Designing an antibody Fv against a tail terminator

The target is a tail terminator, or possibly one domain of it. The binding site consists mostly of strands, with a few neighboring loop and helix residues.

Target sequence: MSTPAEEGYNTRLITGVGQLLDDEGIGVFATTGTYAADAWAVFIGLTPDQPDRAITLMTYPVEDTDLTSMITGLQVRFRGQRDPREVENTSDAVYNLLHMREHYRLNDVPVNLSWRQSGAWMGQDQNQRIERVENFYLRTERESPHLKL

Starting heavy-chain and light-chain variable domains: VH: EVQLQESGPSLVKPSQTLSLTCSVTGDSVTRHFWSWIRKFPGNKLEYMGYINEIGETEYHPSLKSRISITRDTSKNQYYLQLNSVTTEDTATYYCARTDMAYWGQGTSVTVSS VL: DIVLTQSPATLSVTPGDSVSLSCRASQSVSTILHWYQQKSHESPRLLIKYGSERYSGIPSRFSGSGSGTDFTLSINSVETEDFGMYFCQQVFNDIETFGGGTKLEIK

The two are predicted to dock like this:
């Protein structure tokens, strides 16, 4: 059996976000080729040095209980060139997509509600590329052997 | 080489306005986010706010009613104005580029009668 | 406001020792936590971004780890130039805050 280990909850959730951004035309996820001139590349975990325009996704725990209902945090890191408005416009597109969105699925993970918890400008990186980070909370249903319905 | 230098009064009386200048060389105040930070006696740091490339500002909510950050692009300077100061505003004030890689030397300000 | 609690307040060591400095947040800050060094009579110096990303020019003996609420700055084999104050900073939202600092001093 050469298939990968079964994808865990966080992997399914974050790849679901990446695919959703691609489906909505906000970014390009899982590309194997060159990007369009003004495209935003979507990454998971760390932001590569290239291309300049990048959206980087990371999940983190926010609320874990003994119940299947929980909150997972979604960090969305935006890096653009020097004009903060291109970063604002892209982050607004993600906001419009996720804020107060109800009853949808991310790679078969049910999301009951998502909302923006916070956002902040990071300034610029060492190459003077403007960065912004937005944090969304996702109320999800997660199945696990020891959780209660 | 990017350099930042704070200037302004070292002594301000309570209820007056504290005004500080940050002079920037080796970079343009129109090209980055520029911030003010202060360090209280006892080593507590407080982020105060920034001005960005297009002149927009964000302020710490605790200071919002009495802080103003502005700039003069022809002089390549940006400024802090803090109104209605009290002795609790006594601190060393730093200007910094918001990535925090470049800081000024800091200027000590005492608020005292 | 998100409160950052640094411990210990003072850490006395001999050059060559390895140390860990703690920063604990009152609520999750994801990975959006930065570490700074400030030596006596100097401005702060950025060491680590985003919990673990070493800033350019920072020696490899400095490393960061953690996410959520518990973060650690590690210094492997402390050198004499490393003594001074160390601060953590969160930028999870526009109400940025700093920890109270850890003083690293010679034993």
């Amino acid at each position: 059996m050469s298939t990968p280990a079964e994808e865990g909850y966080n992997t399914r959730l974050i790849t679901g976000v990446g695919q959703l951004l691609d489906d909505e035309g906000i970014g390009v996820f899982a590309t194997t080729g060159t990007y369009a001139a003004d495209a935003w590349a979507v990454f998971i975990g760390l932001t590569p040095d290239q291309p300049d325009r990048a959206i980087t996704l990371m999940t983190y725990p926010v609320e874990d209980t003994d119940l299947t209902s929980m909150i997972t945090g979604l960090q969305v890191r935006f890096r653009g060139q020097r004009d903060p408005r291109e970063v604002e416009n892209t982050s607004d597109a993600v906001y419009n997509l996720l804020h107060m969105r109800e009853h949808y699925r991310l790679n078969d993970v049910p999301v009951n509600l998502s909302w923006r918890q916070s956002g902040a400008w990071m300034g610029q990186d060492q190459n003077q590329r403007i960065e912004r980070v937005e944090n969304f909370y996702l109320r999800t249903e997660r199945e696990s052997p020891h959780l209660k319905l | 080489e990017v350099q930042l230098q704070e200037s302004g009064p070292s002594l301000v009386k309570p209820s007056q306005t504290l005004s500080l200048t940050c002079s920037v060389t080796g970079d343009s105040v129109t090209r980055h986010f520029w911030s003010w930070i202060r360090k209280f006696p006892g080593n507590k740091l407080e982020y105060m706010g920034y001005i960005n490339e297009i002149g927009e500002t964000e302020y710490h909510p605790s200071l919002k009613s009495r802080i103003s950050i502005t700039r003069d692009t022809s002089k390549n300077q940006y400024y802090l104005q803090l109104n209605s100061v009290t002795t609790e505003d006594t601190a060393t004030y730093y200007c910094a580029r918001t990535d925090m890689a470049y800081w000024g030397q800091g200027t000590s300000v005492t608020v005292s009668s | 406001d998100i409160v950052l609690t640094q411990s210990p307040a003072t850490l006395s060591v001999t050059p060559g020792d390895s140390v860990s400095l703690s920063c604990r947040a009152s609520q999750s800050v994801s990975t959006i936590l930065h570490w700074y060094q400030q030596k006596s009579h100097e401005s702060p110096r950025l060491l680590i971004k985003y919990g673990s990303e070493r800033y350019s020019g920072i020696p490899s003996r400095f490393s960061g780890s953690g996410s959520g609420t518990d973060f650690t700055l590690s210094i492997n084999s402390v050198e004499t130039e490393d003594f001074g104050m160390y601060f953590c900073q969160q930028v999870f939202n526009d109400i940025e805050t700093f920890g109270g600092g850890t003083k690293l001093e010679i034993k």

Structures and outcomes here are all computed, so every statement about binding is a prediction rather than a measurement.

Numbering runs sequentially along each chain, without a standard antibody scheme. Antibody residues are marked heavy-chain or light-chain, and all others belong to the target. At the start, the heavy chain meets the stretch around W121 to Q124, while the light chain reaches M122 and the face bearing Q75, R77 and E131. Each step is compared with the working design, the best one so far.

Step 1. Problem: What happens when CDR-H1 receives the heavy-chain replacement H32F? Solution: Computed binding goes up, and the replacement is kept. Histidine hydrogen-bonds to Q124 and touches Q128, whereas phenylalanine only rests against Q124. Heavy-chain F33 also loses contact with I130. These losses do not explain the gain, although heavy-chain E56 no longer lies near E88, which may relieve repulsion between the two acids.

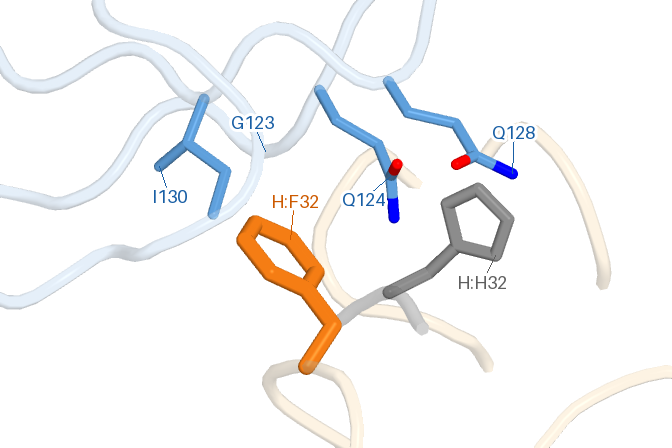
Heavy-chain H32F near G123, Q124, Q128 and I130, with the old side chain in gray, the new one in orange and target residues in blue. Only one of the repeated predictions is pictured each time, with dashes for its possible hydrogen bonds; some don't hold up in repeat predictions, and the text doesn't count them.

Step 2. Problem: How does heavy-chain T98Y, in CDR-H3, affect the complex? Solution: It is predicted to stabilize the complex and joins the working design. Threonine only grazes W121, but tyrosine lies against W121 and M122 and hydrogen-bonds to the W121 backbone. A large ring with a polar tip seems well suited to nonpolar side chains beside an accessible backbone. Nearby, heavy-chain R31 gains a hydrogen bond to Q124 and contact with Q128, while heavy-chain F32 trades Q124 for P84.

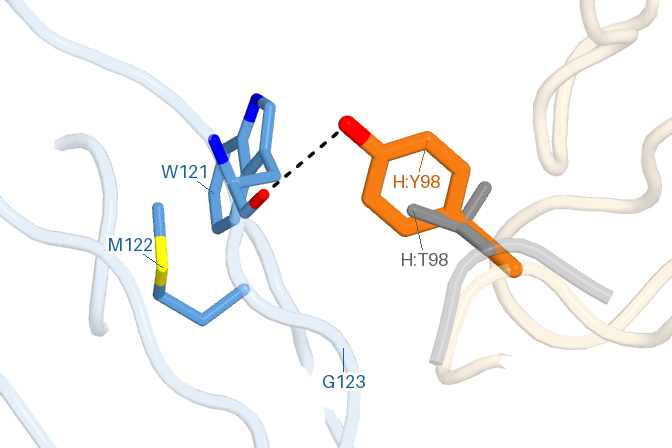
Heavy-chain T98Y with target residues W121, M122 and G123.

Step 3. Problem: What follows from pairing heavy-chain E53Y in CDR-H2 with light-chain F92V in CDR-L3? Solution: The pair is predicted to weaken binding and is dropped. The tyrosine keeps the contact with P84 and adds a hydrogen bond to E88. The smaller valine, however, gives up phenylalanine's contacts with Q117, S118 and N135, including a backbone hydrogen bond to S118. That loss may outweigh the new contacts its loop neighbors make with G119 to W121, but neither replacement is tested alone.

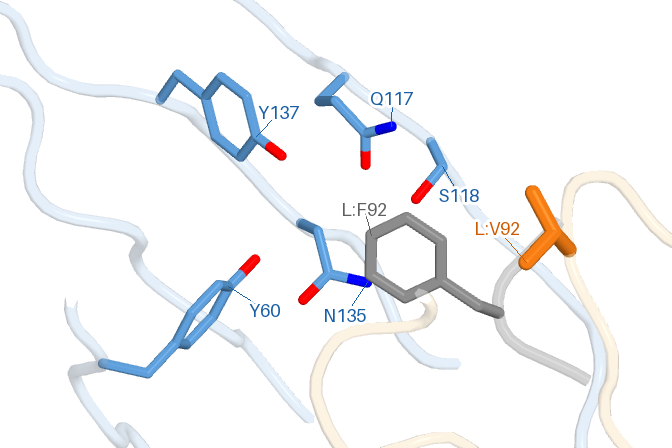
Light-chain F92V with target residues Y60, Q117, S118, N135 and Y137.

Step 4. Problem: What does light-chain D94Y do in CDR-L3? Solution: Computed binding goes down, so the aspartate stays. Both side chains merely brush G119 and A120, and the contacts offer no clear explanation. Tyrosine adds bulk without adding packing, and removing the negative charge may carry a cost.

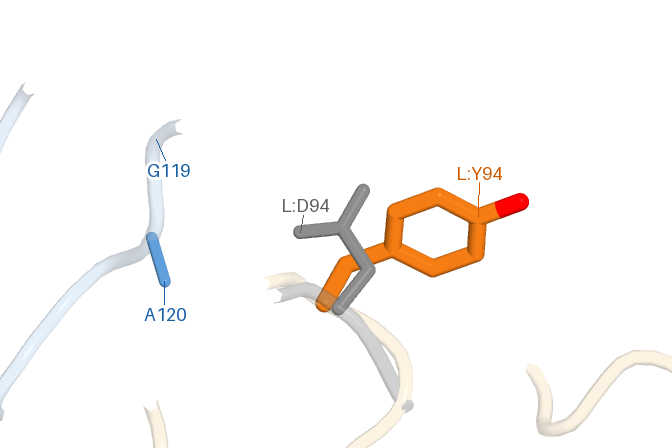
Light-chain D94Y beside G119 and A120.

Step 5. Problem: How does the design respond to a charge reversal in CDR-H3, heavy-chain D99K? Solution: The replacement is predicted to be deleterious and is discarded. Aspartate sits against G123 and Q124, while lysine makes only glancing contact with W121 and M122. The hydrogen bonds from heavy-chain R31 to Q124 and from heavy-chain Y98 to W121 also disappear. The longer, positive side chain appears to unsettle its neighbors.

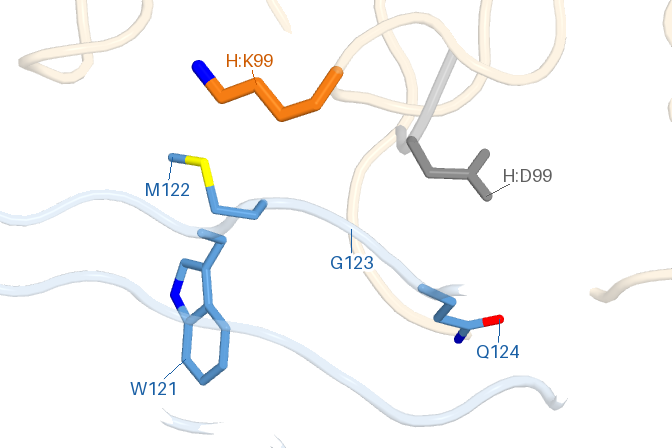
Heavy-chain D99K near W121, M122, G123 and Q124.

Step 6. Problem: What is the effect of lengthening an acid in CDR-L3 with light-chain D94E? Solution: This is predicted to strengthen binding, and it is carried forward. Where aspartate only skims G119 and A120, glutamate settles against A120. The extra methylene probably supplies useful reach while preserving the charge that tyrosine removes in step 4.

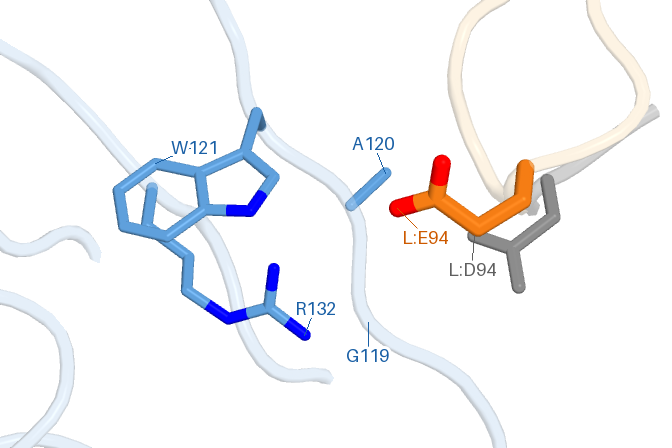
Light-chain D94E with target residues G119, A120, W121 and R132.

Step 7. Problem: How does heavy-chain E53K, in CDR-H2, fare? Solution: It is predicted to destabilize the complex, leaving the working design unchanged. Lysine touches P84 just as glutamate does. Elsewhere, light-chain Y55 gains contact with Q126, but heavy-chain R31 loses its hydrogen bond to Q124. The cost may therefore be indirect, since the local contact does not account for it.

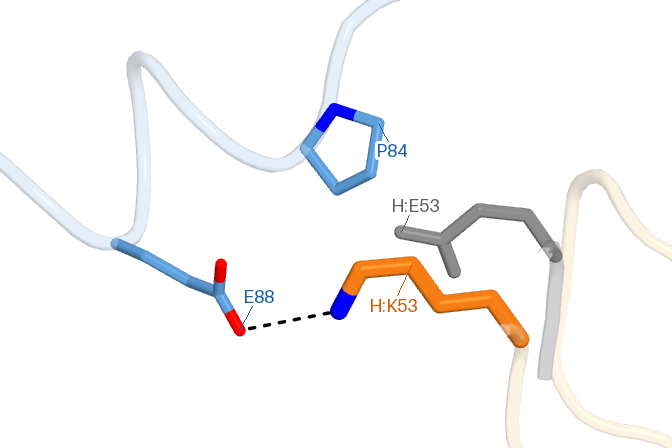
Heavy-chain E53K near P84 and E88.

Step 8. Problem: What if heavy-chain E53K is combined with heavy-chain D99E in CDR-H3? Solution: Computed binding goes down sharply, and neither is kept. The lysine again touches P84, but the new glutamate loses aspartate's close fit against G123. Heavy-chain F32 comes away from W121 and G123, and heavy-chain R31 loses its bond to Q124. The drop exceeds that for E53K alone, suggesting that D99E adds to the cost.

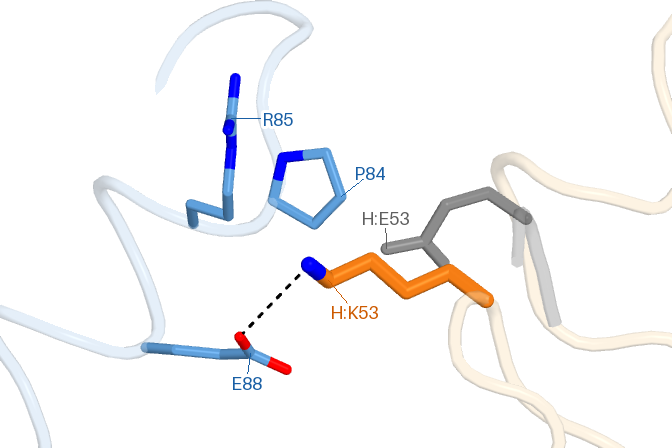
Heavy-chain E53K, one of this step's replacements, near P84, R85 and E88.

Step 9. Problem: How do the adjacent CDR-H3 replacements heavy-chain D99E and M100F perform together? Solution: They are predicted to be strongly deleterious and are set aside. Glutamate again loses G123, only brushing M122, and the bond from heavy-chain R31 to Q124 is absent. Neither methionine nor phenylalanine at heavy-chain position 100 has lasting contact with the target, so any effect there may come through the shape of the loop.

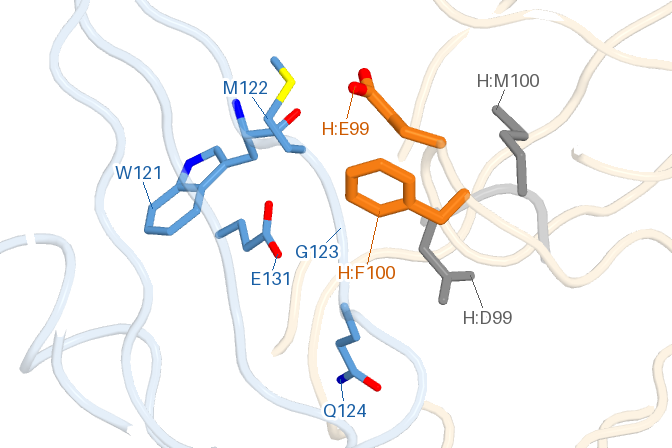
Heavy-chain D99E and M100F with W121, M122, G123, Q124 and E131.

Step 10. Problem: What does heavy-chain D99E do alone? Solution: It is predicted to weaken binding, though less than either pair containing it, and is not adopted. Glutamate exchanges the G123 contact for faint ones with M122 and Q124 to Q126. Heavy-chain F32 leaves W121 and G123 for Q128, and heavy-chain R31 now bonds to Q124 through its backbone instead. Since both lysine and glutamate fare worse here, the position seems to need a short side chain, and negative charge alone is not enough.

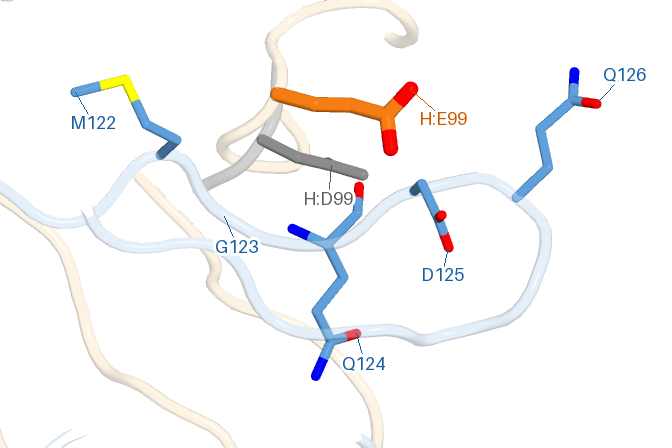
Heavy-chain D99E alongside the target stretch from M122 to Q126.

Step 11. Problem: What results from heavy-chain Y98S in CDR-H3 with light-chain N93Q in CDR-L3? Solution: The pair is predicted to destabilize the complex greatly and is dropped. Serine retains a hydroxyl but loses both the backbone hydrogen bond to W121 and the ring's packing across W121 to G123. The light-chain amide is only loosely in touch with the target before and after. Step 2 makes the missing tyrosine the likelier cause, although a share for N93Q cannot be excluded.

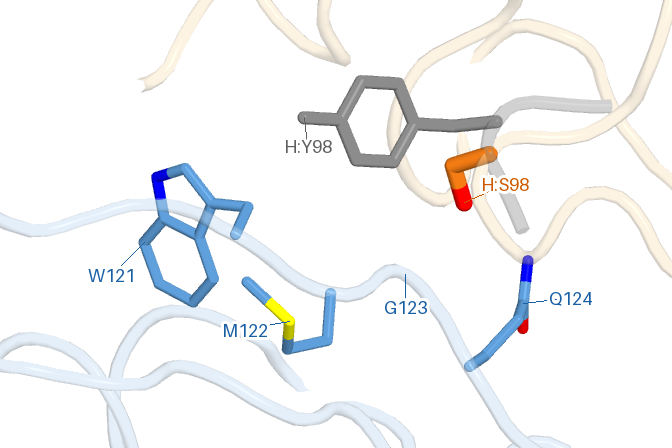
Heavy-chain Y98S with W121, M122, G123 and Q124.

Step 12. Problem: What happens on reversing a CDR-L3 charge with light-chain E94K? Solution: Computed binding goes down steeply, so glutamate remains. Lysine loses the A120 contact and finds no stable partner. With the positive R132 nearby, charge would plausibly explain the whole series: the longer acid does best, neutral tyrosine falls below aspartate, and lysine carries a large penalty.

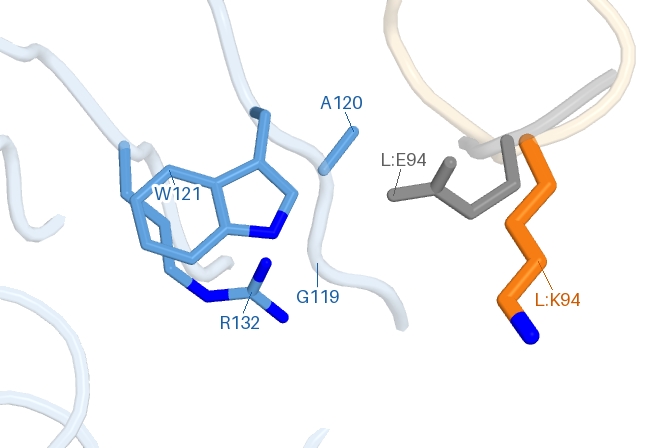
Light-chain E94K near G119, A120, W121 and R132.

Step 13. Problem: How does the complex take heavy-chain F32I in CDR-H1 plus light-chain Y55F in CDR-L2? Solution: Together they are predicted to weaken binding substantially, and both are discarded. In the working design, heavy-chain F32 spans P84, W121, G123 and I130, whereas isoleucine reaches only Q124 and I130. Heavy-chain Y98 also loses M122, and heavy-chain E53 approaches the like-charged E88. Y55F removes just a faint contact with Q126. A branched side chain may be a poor substitute for the flat ring, but the two effects are not separated.

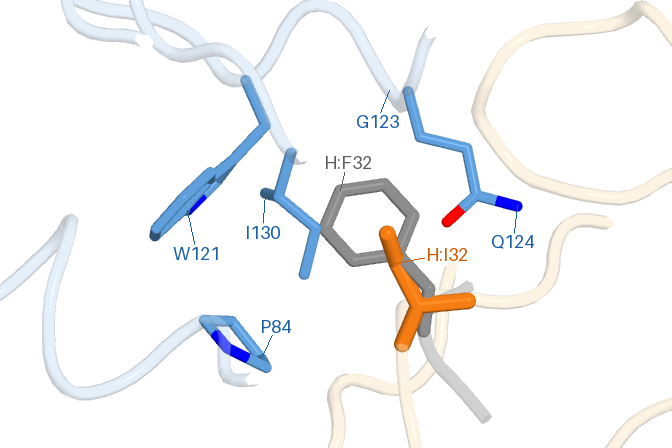
Heavy-chain F32I among P84, W121, G123, Q124 and I130.

Step 14. Problem: What comes of light-chain I32R in CDR-L1? Solution: It is predicted to be highly deleterious and is not kept. Isoleucine nestles against the nonpolar M122 and V133. The variant cannot be placed reliably on the target, so its contacts are unknown. A long, charged arginine probably suits this hydrophobic patch poorly, especially with R77 close by.

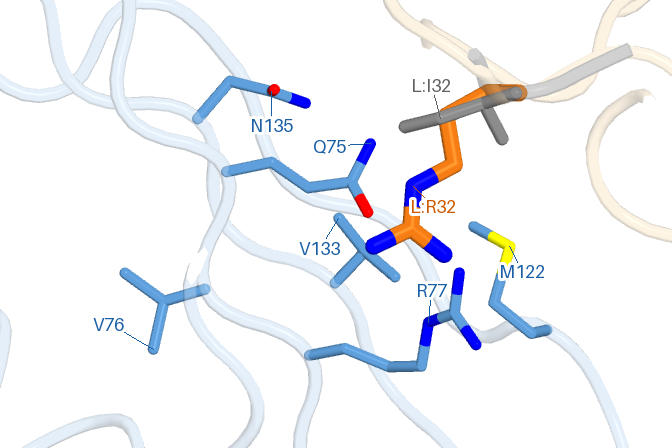
Light-chain I32R, overlaid on the earlier design's pose, near Q75, R77, M122, V133 and N135.

Step 15. Problem: What is the result of heavy-chain R97H in CDR-H3 with light-chain K49H in the framework? Solution: Computed binding falls a long way, and the working design stands. The arginine rests against Q124, and the lysine forms a salt bridge with E131. Histidine is shorter and mostly uncharged, so it may fill neither role. The variant's position on the target is too uncertain to confirm this, and neither replacement is isolated.

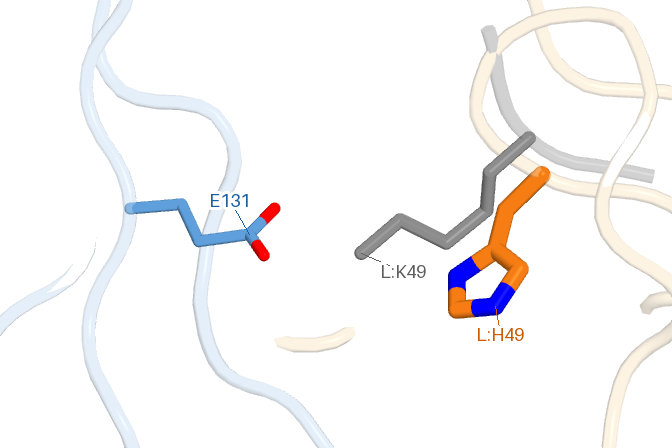
Light-chain K49H, overlaid on the earlier design's pose, beside E131.

Step 16. Problem: What do light-chain S28A in CDR-L1 and light-chain E96F in CDR-L3 do together? Solution: The pair is predicted to be beneficial, and both enter the working design. Alanine loses serine's faint contact with Y60, and neither side chain at light-chain position 96 holds a contact with the target. The gain may come from CDR-L3 settling differently. Light-chain V91 now meets A120, while light-chain N93 meets S118 and forms a backbone-to-backbone hydrogen bond with G119. In exchange, light-chain F92 loses N135 and its bond to S118, and heavy-chain R31 loses its bond to Q124. Neither replacement can be credited alone.

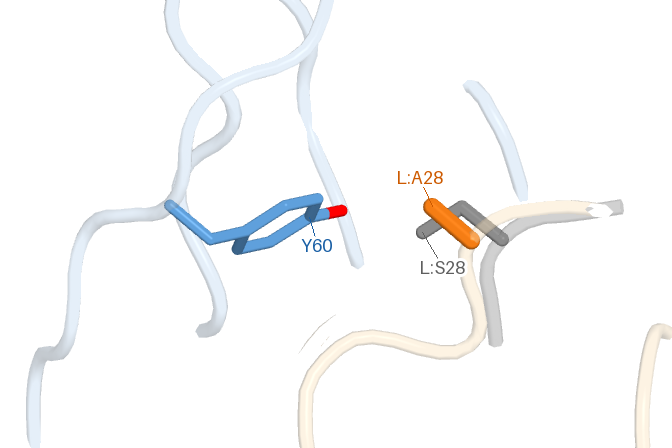
Light-chain S28A near Y60.

Step 17. Problem: How do the neighboring CDR-L1 replacements light-chain S30P and T31D affect binding? Solution: They are predicted to weaken it markedly and are left out. Serine and threonine each hydrogen-bond to Q75, while touching Y60 and M58 respectively. Proline keeps Y60 and bonds to Q75 through its backbone, and aspartate keeps M58 but loses Q75. The missing hydroxyls, a stiffer loop or a charge beside methionine could each contribute.

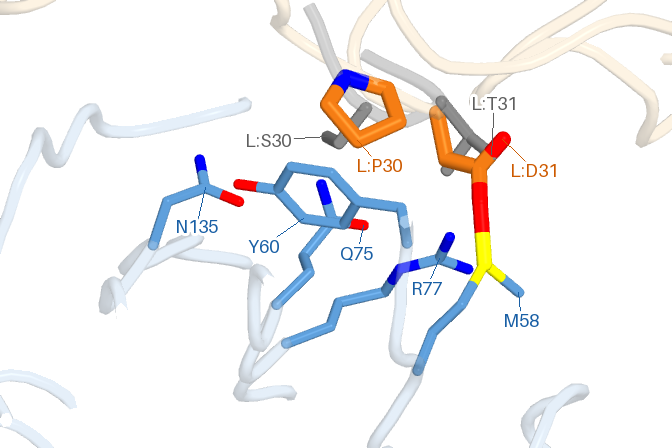
Light-chain S30P and T31D with M58, Y60, Q75, R77 and N135.

The best design overall comes from step 16. It carries heavy-chain H32F and T98Y with light-chain S28A, D94E and E96F. Its computed binding is far stronger than that of the starting design, and its interface is modeled with confidence.

Final sequences: VH: EVQLQESGPSLVKPSQTLSLTCSVTGDSVTRFFWSWIRKFPGNKLEYMGYINEIGETEYHPSLKSRISITRDTSKNQYYLQLNSVTTEDTATYYCARYDMAYWGQGTSVTVSS VL: DIVLTQSPATLSVTPGDSVSLSCRASQAVSTILHWYQQKSHESPRLLIKYGSERYSGIPSRFSGSGSGTDFTLSINSVETEDFGMYFCQQVFNEIFTFGGGTKLEIK

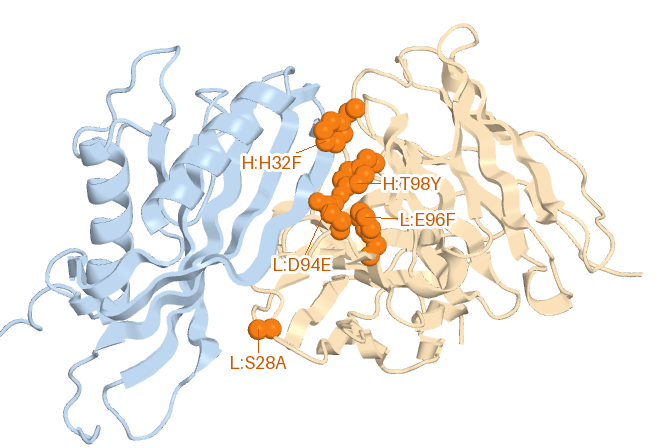
The whole final complex, with the target in pale blue, the binder in pale orange and side chains that differ from the start as orange spheres.

The predictions favor a binder that closely follows the target's strand from S118 to Q124. On the heavy-chain side, that means aromatic rings at positions 32 and 98, with the tyrosine at 98 also bonding to the W121 backbone, and a short aspartate at 99 against G123. At light-chain position 94 they favor glutamate, which in the final model touches A120, hydrogen-bonds to the W121 backbone and forms a salt bridge with R132. Light-chain position 32 is best left nonpolar against M122 and V133.

Other preferences rest on paired replacements and are less certain: phenylalanine at light-chain 92, small hydroxyl side chains at light-chain 30 and 31 for Q75, light-chain K49 opposite E131, and heavy-chain R97 against Q124. Light-chain A28 and F96 are favored as a pair. Light-chain Y50, bonded to E131, and light-chain E53, paired with R77, also support the modeled interface but are never varied.

The predictions argue against positive charge at light-chain 32 or 94 and heavy-chain 53, against longer side chains at heavy-chain 99, and against trading the interface's aromatic rings for smaller residues.